Client: Which surface of the target does this nanobody cover? The target is the nucleotide exchange factor GrpE from the Parcubacteria group, or possibly one domain of it.

Target sequence: MSEQFKGEKGPASENLEDQKHRELQEAMDEEDRIMREIDNVLASTQDKAEAEKIVLEKLAPLMDEAMKKSSEALRVWLDTMREASERERKELNDMEKDLGKE

Starting nanobody: QVQLQESGGGLVQAGESLRLSCAASGGTDGIEAMGWFRQAPGKEREFVASIEISDGGTYAMDFVKGRFTISRDNSKNTLYLQMNSLKPEDTAVYYCAALVEYDYGGEPIYIDYWGQGTQVTVSS

The predicted pose of the binder on its target:
Amino acid sequence: MSEQFKGEKGPASENLEDQKHRELQEAMDEEDRIMREIDNVLASTQDKAEAEKIVLEKLAPLMDEAMKKSSEALRVWLDTMREASERERKELNDMEKDLGKE
Amino acid sequence: QVQLQESGGGLVQAGESLRLSCAASGGTDGIEAMGWFRQAPGKEREFVASIEISDGGTYAMDFVKGRFTISRDNSKNTLYLQMNSLKPEDTAVYYCAALVEYDYGGEPIYIDYWGQGTQVTVSS
């Protein structure tokens, strides 16, 4: 006749949100690390031309890649927050309709 | 190139309020979203709140929900963060960020811009 069960959800959506937040943090941290390295080279290298060469040839390409990853991760994170907010708003609207009924 | 300058930080006691400002200048036409991040000593930079430019939608992390409000002025050149009921754990450098979209007809390219940060210190 009857059966009892439990439905669980959310692990995938919770994991996705946490994953996107972590990806953003990692991308921002890498960008910060490369910026500090650039600053260190510019501050510690006595020959200005040599410092500029190191930055342009070695560090700038790494910085360009890090900036791209950070910007993409930020866009993805903001989309994730928007989708979560839209779900919350929909739930509130559904609750309002339920309360307005007899 | 977008340039961002934060202001409004300072030293306050727990329970007090501060209002942060971020003035945007330069190539601001492509700004798609703006937001605030913060970084406490020895910690990673963390997202606080953002606003989407197209529809004005705002989003904030749970740890500041109900205490912080993000907004933009009518000119859309200045972003604000109203911080109420401040706690010692809110002590951090607060950074303004802007996300710019470039469209090449294929996939969009995004570039994020950051200010230098403004210090907020909340004493217990």
């Amino acid at each position: 006749m009857s059966e009892q069960f439990k439905g669980e959800k959310g692990p995938a959506s919770e994991n996705l949100e946490d994953q996107k937040h972590r990806e953003l943090q990692e991308a921002m941290d890498e960008e910060d690390r490369i910026m500090r390295e650039i600053d260190n080279v510019l501050a510690s290298t006595q020959d200005k031309a040599e410092a500029e060469k190191i930055v342009l040839e070695k560090l700038a390409p790494l910085m360009d890649e890090a900036m791209k990853k950070s910007s993409e991760a930020l866009r993805v994170w903001l989309d994730t927050m928007r989708e979560a907010s839209e779900r919350e708003r929909k739930e509130l609207n559904d609750m309002e309709k339920d309360l307005g009924k007899e | 190139q977008v340039q961002l300058q934060e202001s409004g930080g300072g030293l306050v006691q727990a329970g007090e309020s501060l209002r942060l400002s971020c003035a945007a200048s330069g190539g601001t036409d492509g700004i798609e979203a703006m937001g605030w991040f913060r970084q406490a000593p020895g910690k990673e930079r963390e997202f606080v709140a953002s606003i989407e430019i197209s529809d004005g939608g705002t989003y904030a992390m749970d740890f500041v929900k109900g205490r912080f409000t993000i907004s933009r002025d009518n000119s859309k050149n200045t972003l604000y963060l109203q911080m109420n009921s401040l706690k010692p754990e809110d002590t951090a450098v607060y950074y303004c960020a802007a996300l710019v979209e470039y469209d090449y007809g294929g996939e969009p390219i995004y570039i994020d811009y950051w200010g230098q940060g403004t210090q907020v210190t909340v004493s217990s």

Consultant: It covers a helical surface formed by two stretches of GrpE, around Gln25 to Asp32 and Ser71 to Arg82. Met28, Leu74, Trp77, Leu78 and Met81 make a hydrophobic patch, bordered by acidic residues and by Arg75 and Arg82. Numbering is sequential along each chain and follows no antibody scheme. The structures and binding changes here are all computed predictions, not experimental observations. Each mutant is compared with the reference, meaning the best design so far.

Client: In the binder's CDR1, Ala33 only grazes the target's Leu78. What does A33V do?

Consultant: It is predicted to weaken binding greatly. The mutant has no reliable binding position, so there are no new contacts to read. The branched side chain may be hard to accommodate in this starting design, but that is a guess.

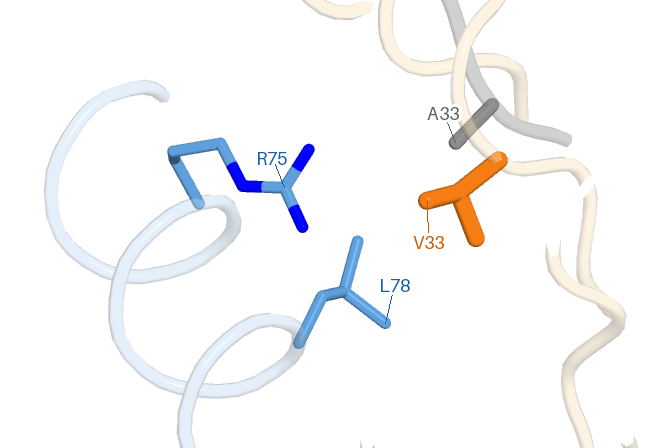
A33V near the target's Arg75 and Leu78, with the old side chain in gray, the new one in orange and target residues in blue. Each close-up shows one of several predicted models, with close polar atoms joined by dashes; a bond that most other predictions lack is treated as absent in the text.

Client: Glu52 in CDR2 forms a salt bridge with the target's Arg75. What about E52W?

Consultant: Predicted binding stays about level. The tryptophan lies against the target's Leu78, Asp79 and Arg82, while the binder's Ser54 and Asp55 gain a hydrogen bond and a salt bridge to Arg82. Both the binder's salt bridges to Arg75 disappear, and Asp55 comes near the target's like-charged Glu86. Gains and losses seem to cancel, and the replacement is not kept.

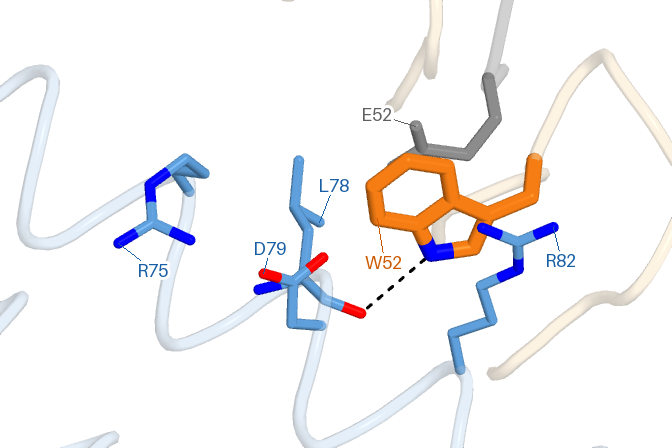
E52W with the target's Arg75, Leu78, Asp79 and Arg82.

Client: Leu99 in CDR3 rests against the target's Ser71, Leu74 and Arg75. How does L99V fare?

Consultant: That mutant is a much poorer predicted binder, with no dependable placement on the target. Valine is hydrophobic too, but it is shorter and branches closer to the backbone, so it probably cannot fill the same space.

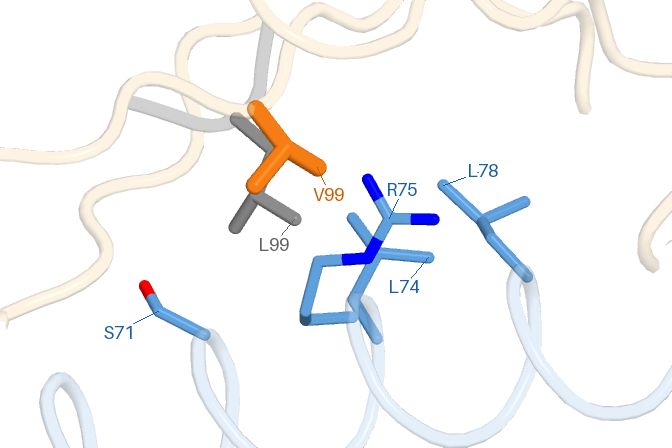
L99V with the target's Ser71, Leu74, Arg75 and Leu78.

Client: Tyr59 in CDR2 lies along the target's Met81, Arg82 and Ser85. What happens with Y59I?

Consultant: The prediction hardly moves, so tyrosine stays. Isoleucine meets the target's Leu78 and Met81, while the binder's Phe37 and Trp114 lose touch with the target's Leu24 and Met28, respectively. An aromatic ring appears unnecessary for covering Met81.

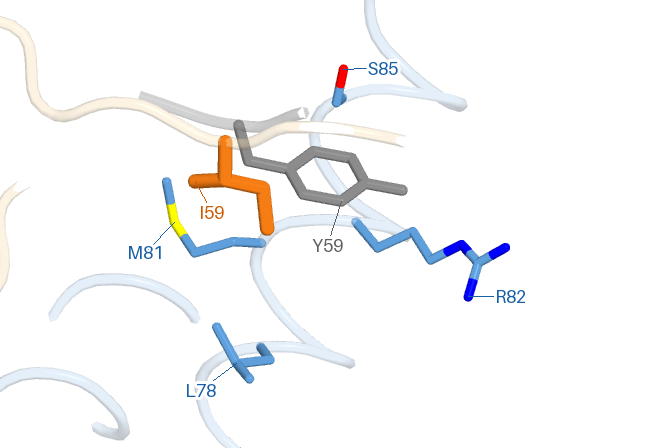
Y59I with the target's Leu78, Met81, Arg82 and Ser85.

Client: Back at the binder's Leu99, against the target's Ser71, Leu74 and Arg75, what does L99T give?

Consultant: A large drop in predicted binding, and no trustworthy arrangement of the complex. Threonine has roughly valine's shape, with a hydroxyl replacing one methyl. The shared result suggests that this site needs leucine's reach or shape, whatever the polarity of the shorter substitute.

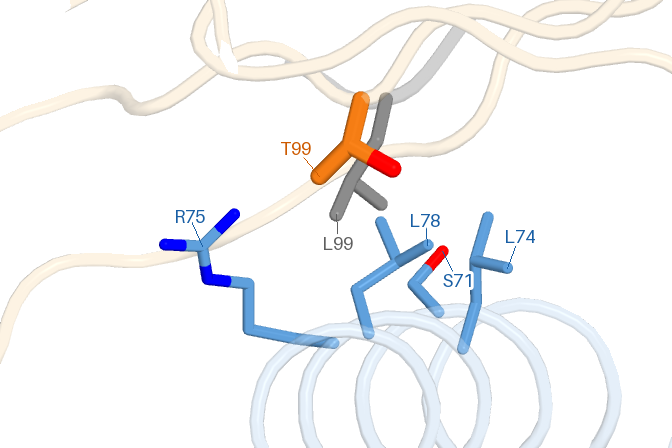
L99T with the target's Ser71, Leu74, Arg75 and Leu78.

Client: Asp112 in CDR3 touches the target's Ser71, hydrogen bonds to it through both backbone and side chain, and sits near the target's Glu31. What about D112L?

Consultant: It is predicted to strengthen binding, and this mutant becomes the reference. Leucine keeps the backbone hydrogen bond and nestles against Ser71 and Leu74 of the target. Removing a negative charge near Glu31 and adding hydrophobic contact probably outweigh the lost side-chain hydrogen bond. Elsewhere, the binder's Tyr59 shifts from the target's Arg82 and Ser85 toward Trp77.

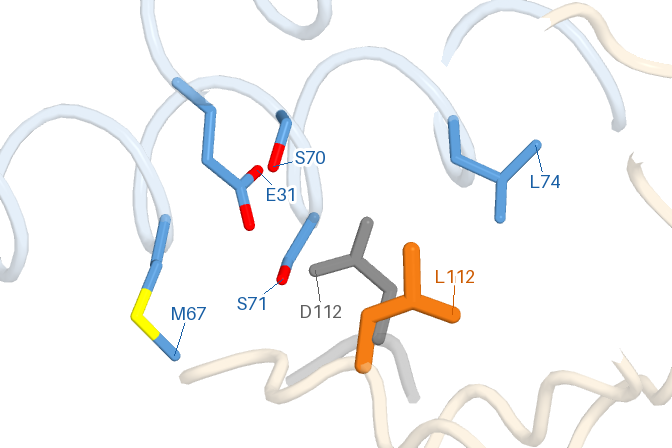
D112L with the target's Glu31, Met67, Ser70, Ser71 and Leu74.

Client: With Leu112 in place, the binder's Ala33 lightly brushes the target's Arg75 and Leu78. What does A33V do here?

Consultant: This time the mutant is a better predicted binder, and the reference becomes D112L/A33V. Valine makes firm contact with the target's Leu78, though the binder's Arg45 loses contact with the target's Met28. Its extra methyl groups plausibly fill a small gap. Only position 112 differs from the earlier attempt, so the effect depends on the background, although the contacts do not show why.

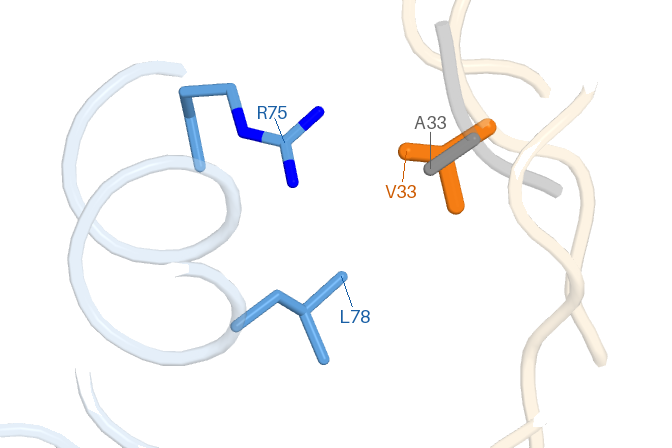
A33V with the target's Arg75 and Leu78.

Client: Ser50 in CDR2 is just within reach of the target's Leu78. What comes of S50P?

Consultant: Predicted binding weakens sharply, and no convincing complex emerges, so serine stays. Proline restricts the backbone and lacks an amide hydrogen, which could disturb the strand leading into CDR2.

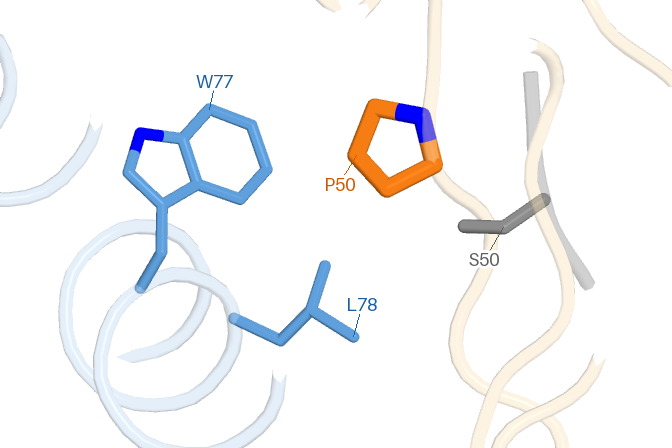
S50P with the target's Trp77 and Leu78.

Client: Tyr102 in CDR3 has no lasting contact with the target. Does Y102E matter?

Consultant: It makes no real difference to predicted binding and is not carried forward. The glutamate finds no steady partner either, so this part of the loop probably lies outside the interface.

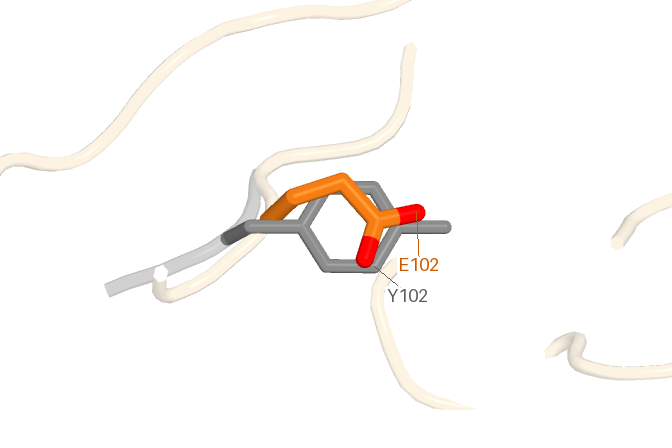
Y102E, with no target residue close enough to be drawn.

Client: Tyr110 in CDR3 leans on the target's Ser71 and Arg75. What about Y110F?

Consultant: The two are comparable predicted binders, and the reference keeps tyrosine. Phenylalanine touches the same two target residues, which suggests that the ring supplies the contact and the hydroxyl adds little.

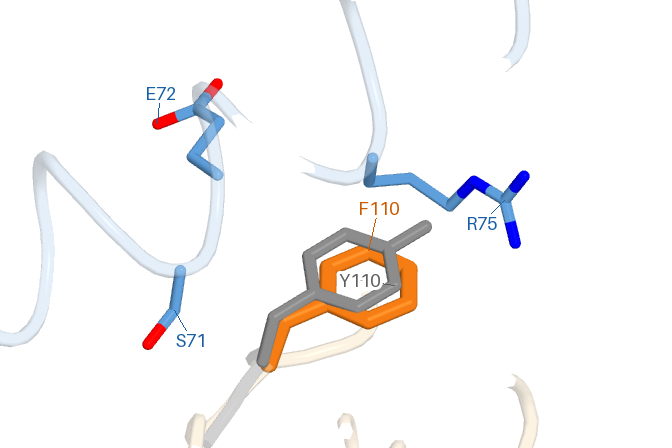
Y110F with the target's Ser71, Glu72 and Arg75.

Client: In the current reference, the binder's Glu52 forms salt bridges with both Arg75 and Arg82 of the target. How does E52V do?

Consultant: It is predicted to weaken binding severely, leaving the mutant without a credible position on the target. Valine cannot pair with either arginine. The earlier tryptophan was uncharged too, but it came with compensating contacts that valine may be unable to provide.

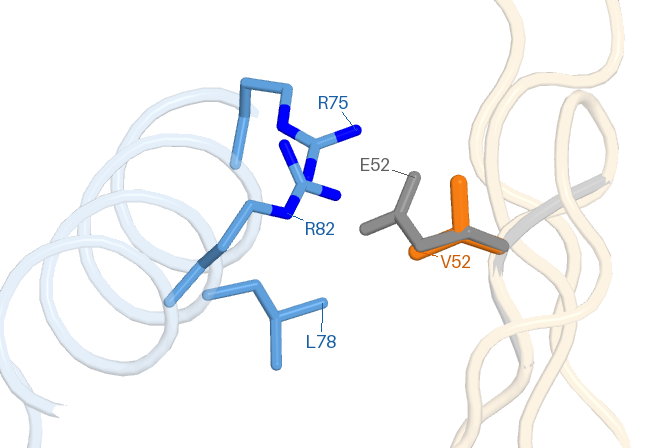
E52V laid onto the earlier design's pose, with the target's Arg75, Leu78 and Arg82.

Client: Glu32 in CDR1 also forms a salt bridge with the target's Arg75. What is the effect of E32G?

Consultant: Predicted binding is essentially unchanged, and the reference stands. Glycine has no steady contact with the target, so this salt bridge looks dispensable. It may be exposed to water, where charge pairs contribute little, or redundant while the binder's Glu52 engages the same arginine.

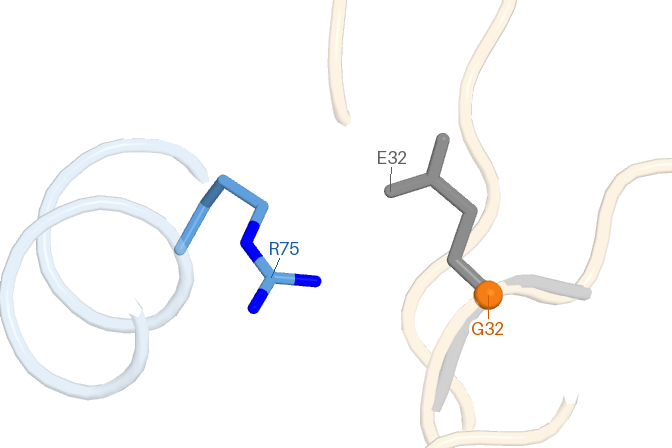
E32G with the target's Arg75.

Client: Tyr104 in CDR3 makes no persistent contact with the target. What does Y104D change?

Consultant: Very little in predicted binding, so it is left out. Aspartate also stays clear of the target, presumably too far from the arginines for its charge to help.

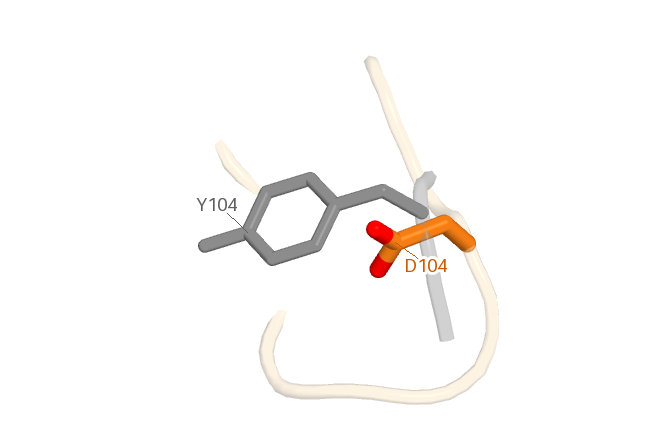
Y104D, with no target residue close enough to be drawn.

Client: What about E52W in the current reference, where the binder's Glu52 pairs with the target's Arg75 and Arg82?

Consultant: Here it gives a far poorer predicted binder and is dropped. Tryptophan touches the target's Leu78 and Arg82, and the binder's Ser50 gains contact with Leu78. But the binder's Glu32 loses its bridge to Arg75, Leu99 loses the target's Leu74, and Tyr110 loses the target's Ser71. The replacement now costs two salt bridges at position 52, and the earlier compensation from the binder's Ser54 and Asp55 does not appear, which may explain the difference.

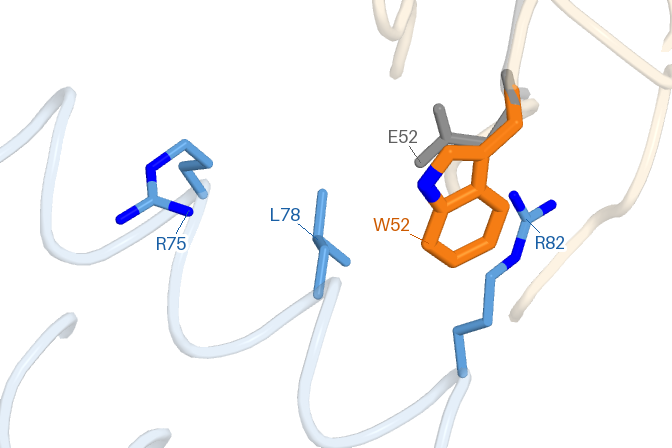
E52W with the target's Arg75, Leu78 and Arg82.

Client: Returning to the binder's Ser50, at the fringe of the target's Leu78, how does S50L fare?

Consultant: Binding is predicted to weaken greatly. Leucine does reach Leu78, as do the binder's Glu52 and Tyr59, but the binder's Phe37 loses the target's Leu74 and Met61 loses the target's Trp77. The extra bulk may prop the framework away from the hydrophobic patch. Together with proline, this suggests that the position suits a small residue with an ordinary backbone, and serine stays.

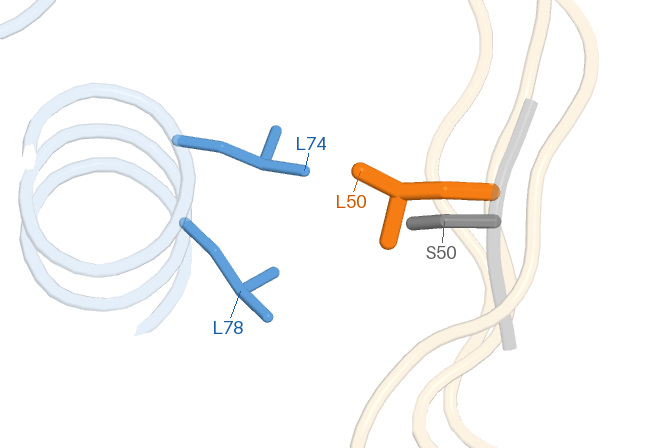
S50L with the target's Leu74 and Leu78.

Client: Glu107 in CDR3 has no stable partner on the target. What does the charge reversal E107K do?

Consultant: It leaves predicted binding about where it was and is not adopted. Lysine finds no partner either. Although GrpE has many acidic residues, a positive charge apparently gains nothing at this distance from them.

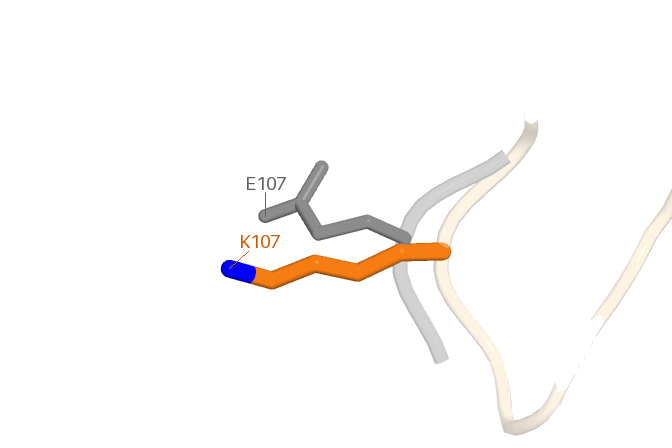
E107K, with no target residue close enough to be drawn.

Client: The binder's Tyr59 now rests on the target's Trp77 and Met81. What about Y59H?

Consultant: This mutant is neither a better nor a poorer predicted binder, so tyrosine remains. Histidine keeps the contact with Met81 and gives up Trp77. Tyrosine, isoleucine and histidine all reach Met81, and the position seems tolerant of quite different side chains.

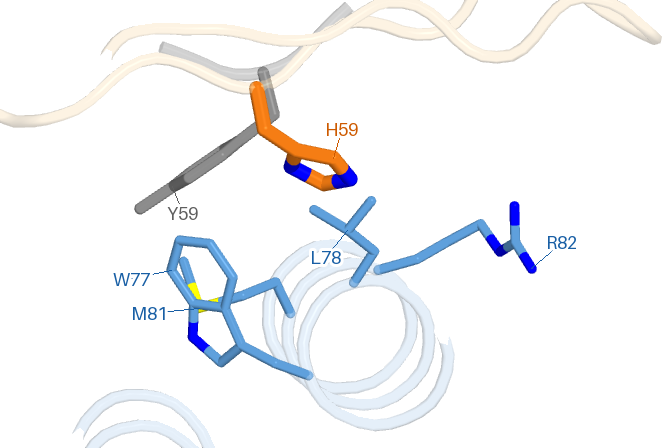
Y59H with the target's Trp77, Leu78, Met81 and Arg82.

Client: The binder's Leu112 sits against the target's Ser71 and Leu74, with a backbone hydrogen bond to Ser71. What does L112F do?

Consultant: It is predicted to weaken binding substantially. Phenylalanine keeps those contacts and adds the target's Ser70, while the binder's Glu52 loses its salt bridge to the target's Arg82. The local contacts do not explain so large a loss. Possibly the rigid ring is too bulky and shifts the nanobody, whereas leucine fits.

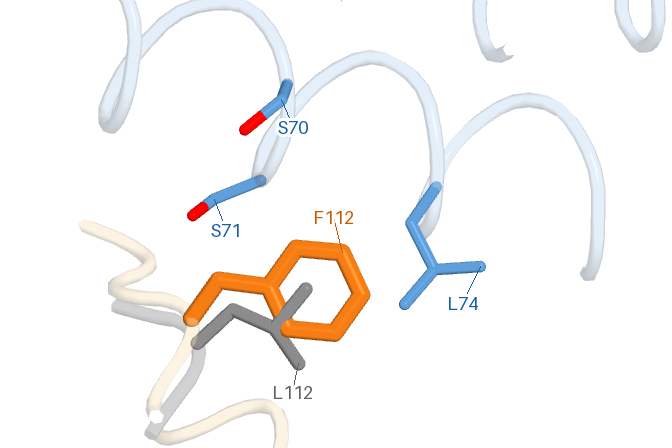
L112F with the target's Ser70, Ser71 and Leu74.

Client: Which design comes out best overall?

Consultant: It is D112L/A33V, a far better predicted binder than the starting nanobody, although confidence in its modelled interface is only moderate.

Final sequence: QVQLQESGGGLVQAGESLRLSCAASGGTDGIEVMGWFRQAPGKEREFVASIEISDGGTYAMDFVKGRFTISRDNSKNTLYLQMNSLKPEDTAVYYCAALVEYDYGGEPIYILYWGQGTQVTVSS

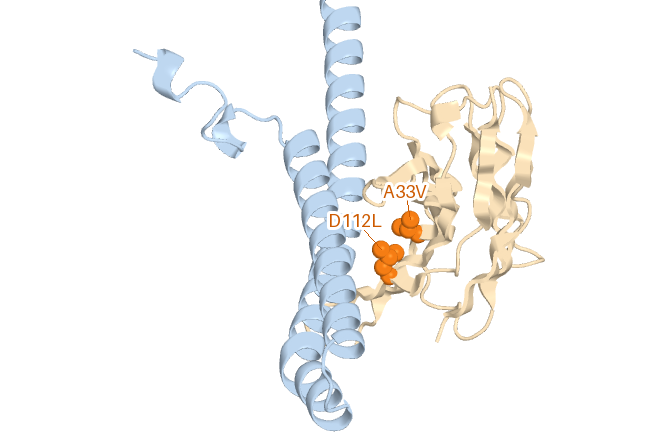
The whole final complex, with the target in pale blue, the binder in pale orange and the side chains that differ from the start as orange spheres.

Client: So what does this target want from a binder?

Consultant: The predictions favor hydrophobic side chains of the right size over the target's Leu74 and Leu78. That means leucine at binder position 99, leucine at 112 with its backbone hydrogen bond to the target's Ser71, and valine at 33 once Leu112 is present. They also favor glutamate at 52, where it pairs with the target's Arg75 and Arg82, and the small serine at 50. The framework's Phe37, Phe47 and Met61 together cover the target's Met28, Leu74, Trp77 and Leu78, though no mutant tests them.

Binder positions 32 and 59 look more forgiving, either tyrosine or phenylalanine serves at 110, and the replacements at 102, 104 and 107 offer no predicted gain. The predictions argue against short, branched residues at 99, proline or leucine at 50, and valine or tryptophan at 52 in the final design. At 112, they disfavor both an acid near the target's Glu31 and a ring as large as phenylalanine's.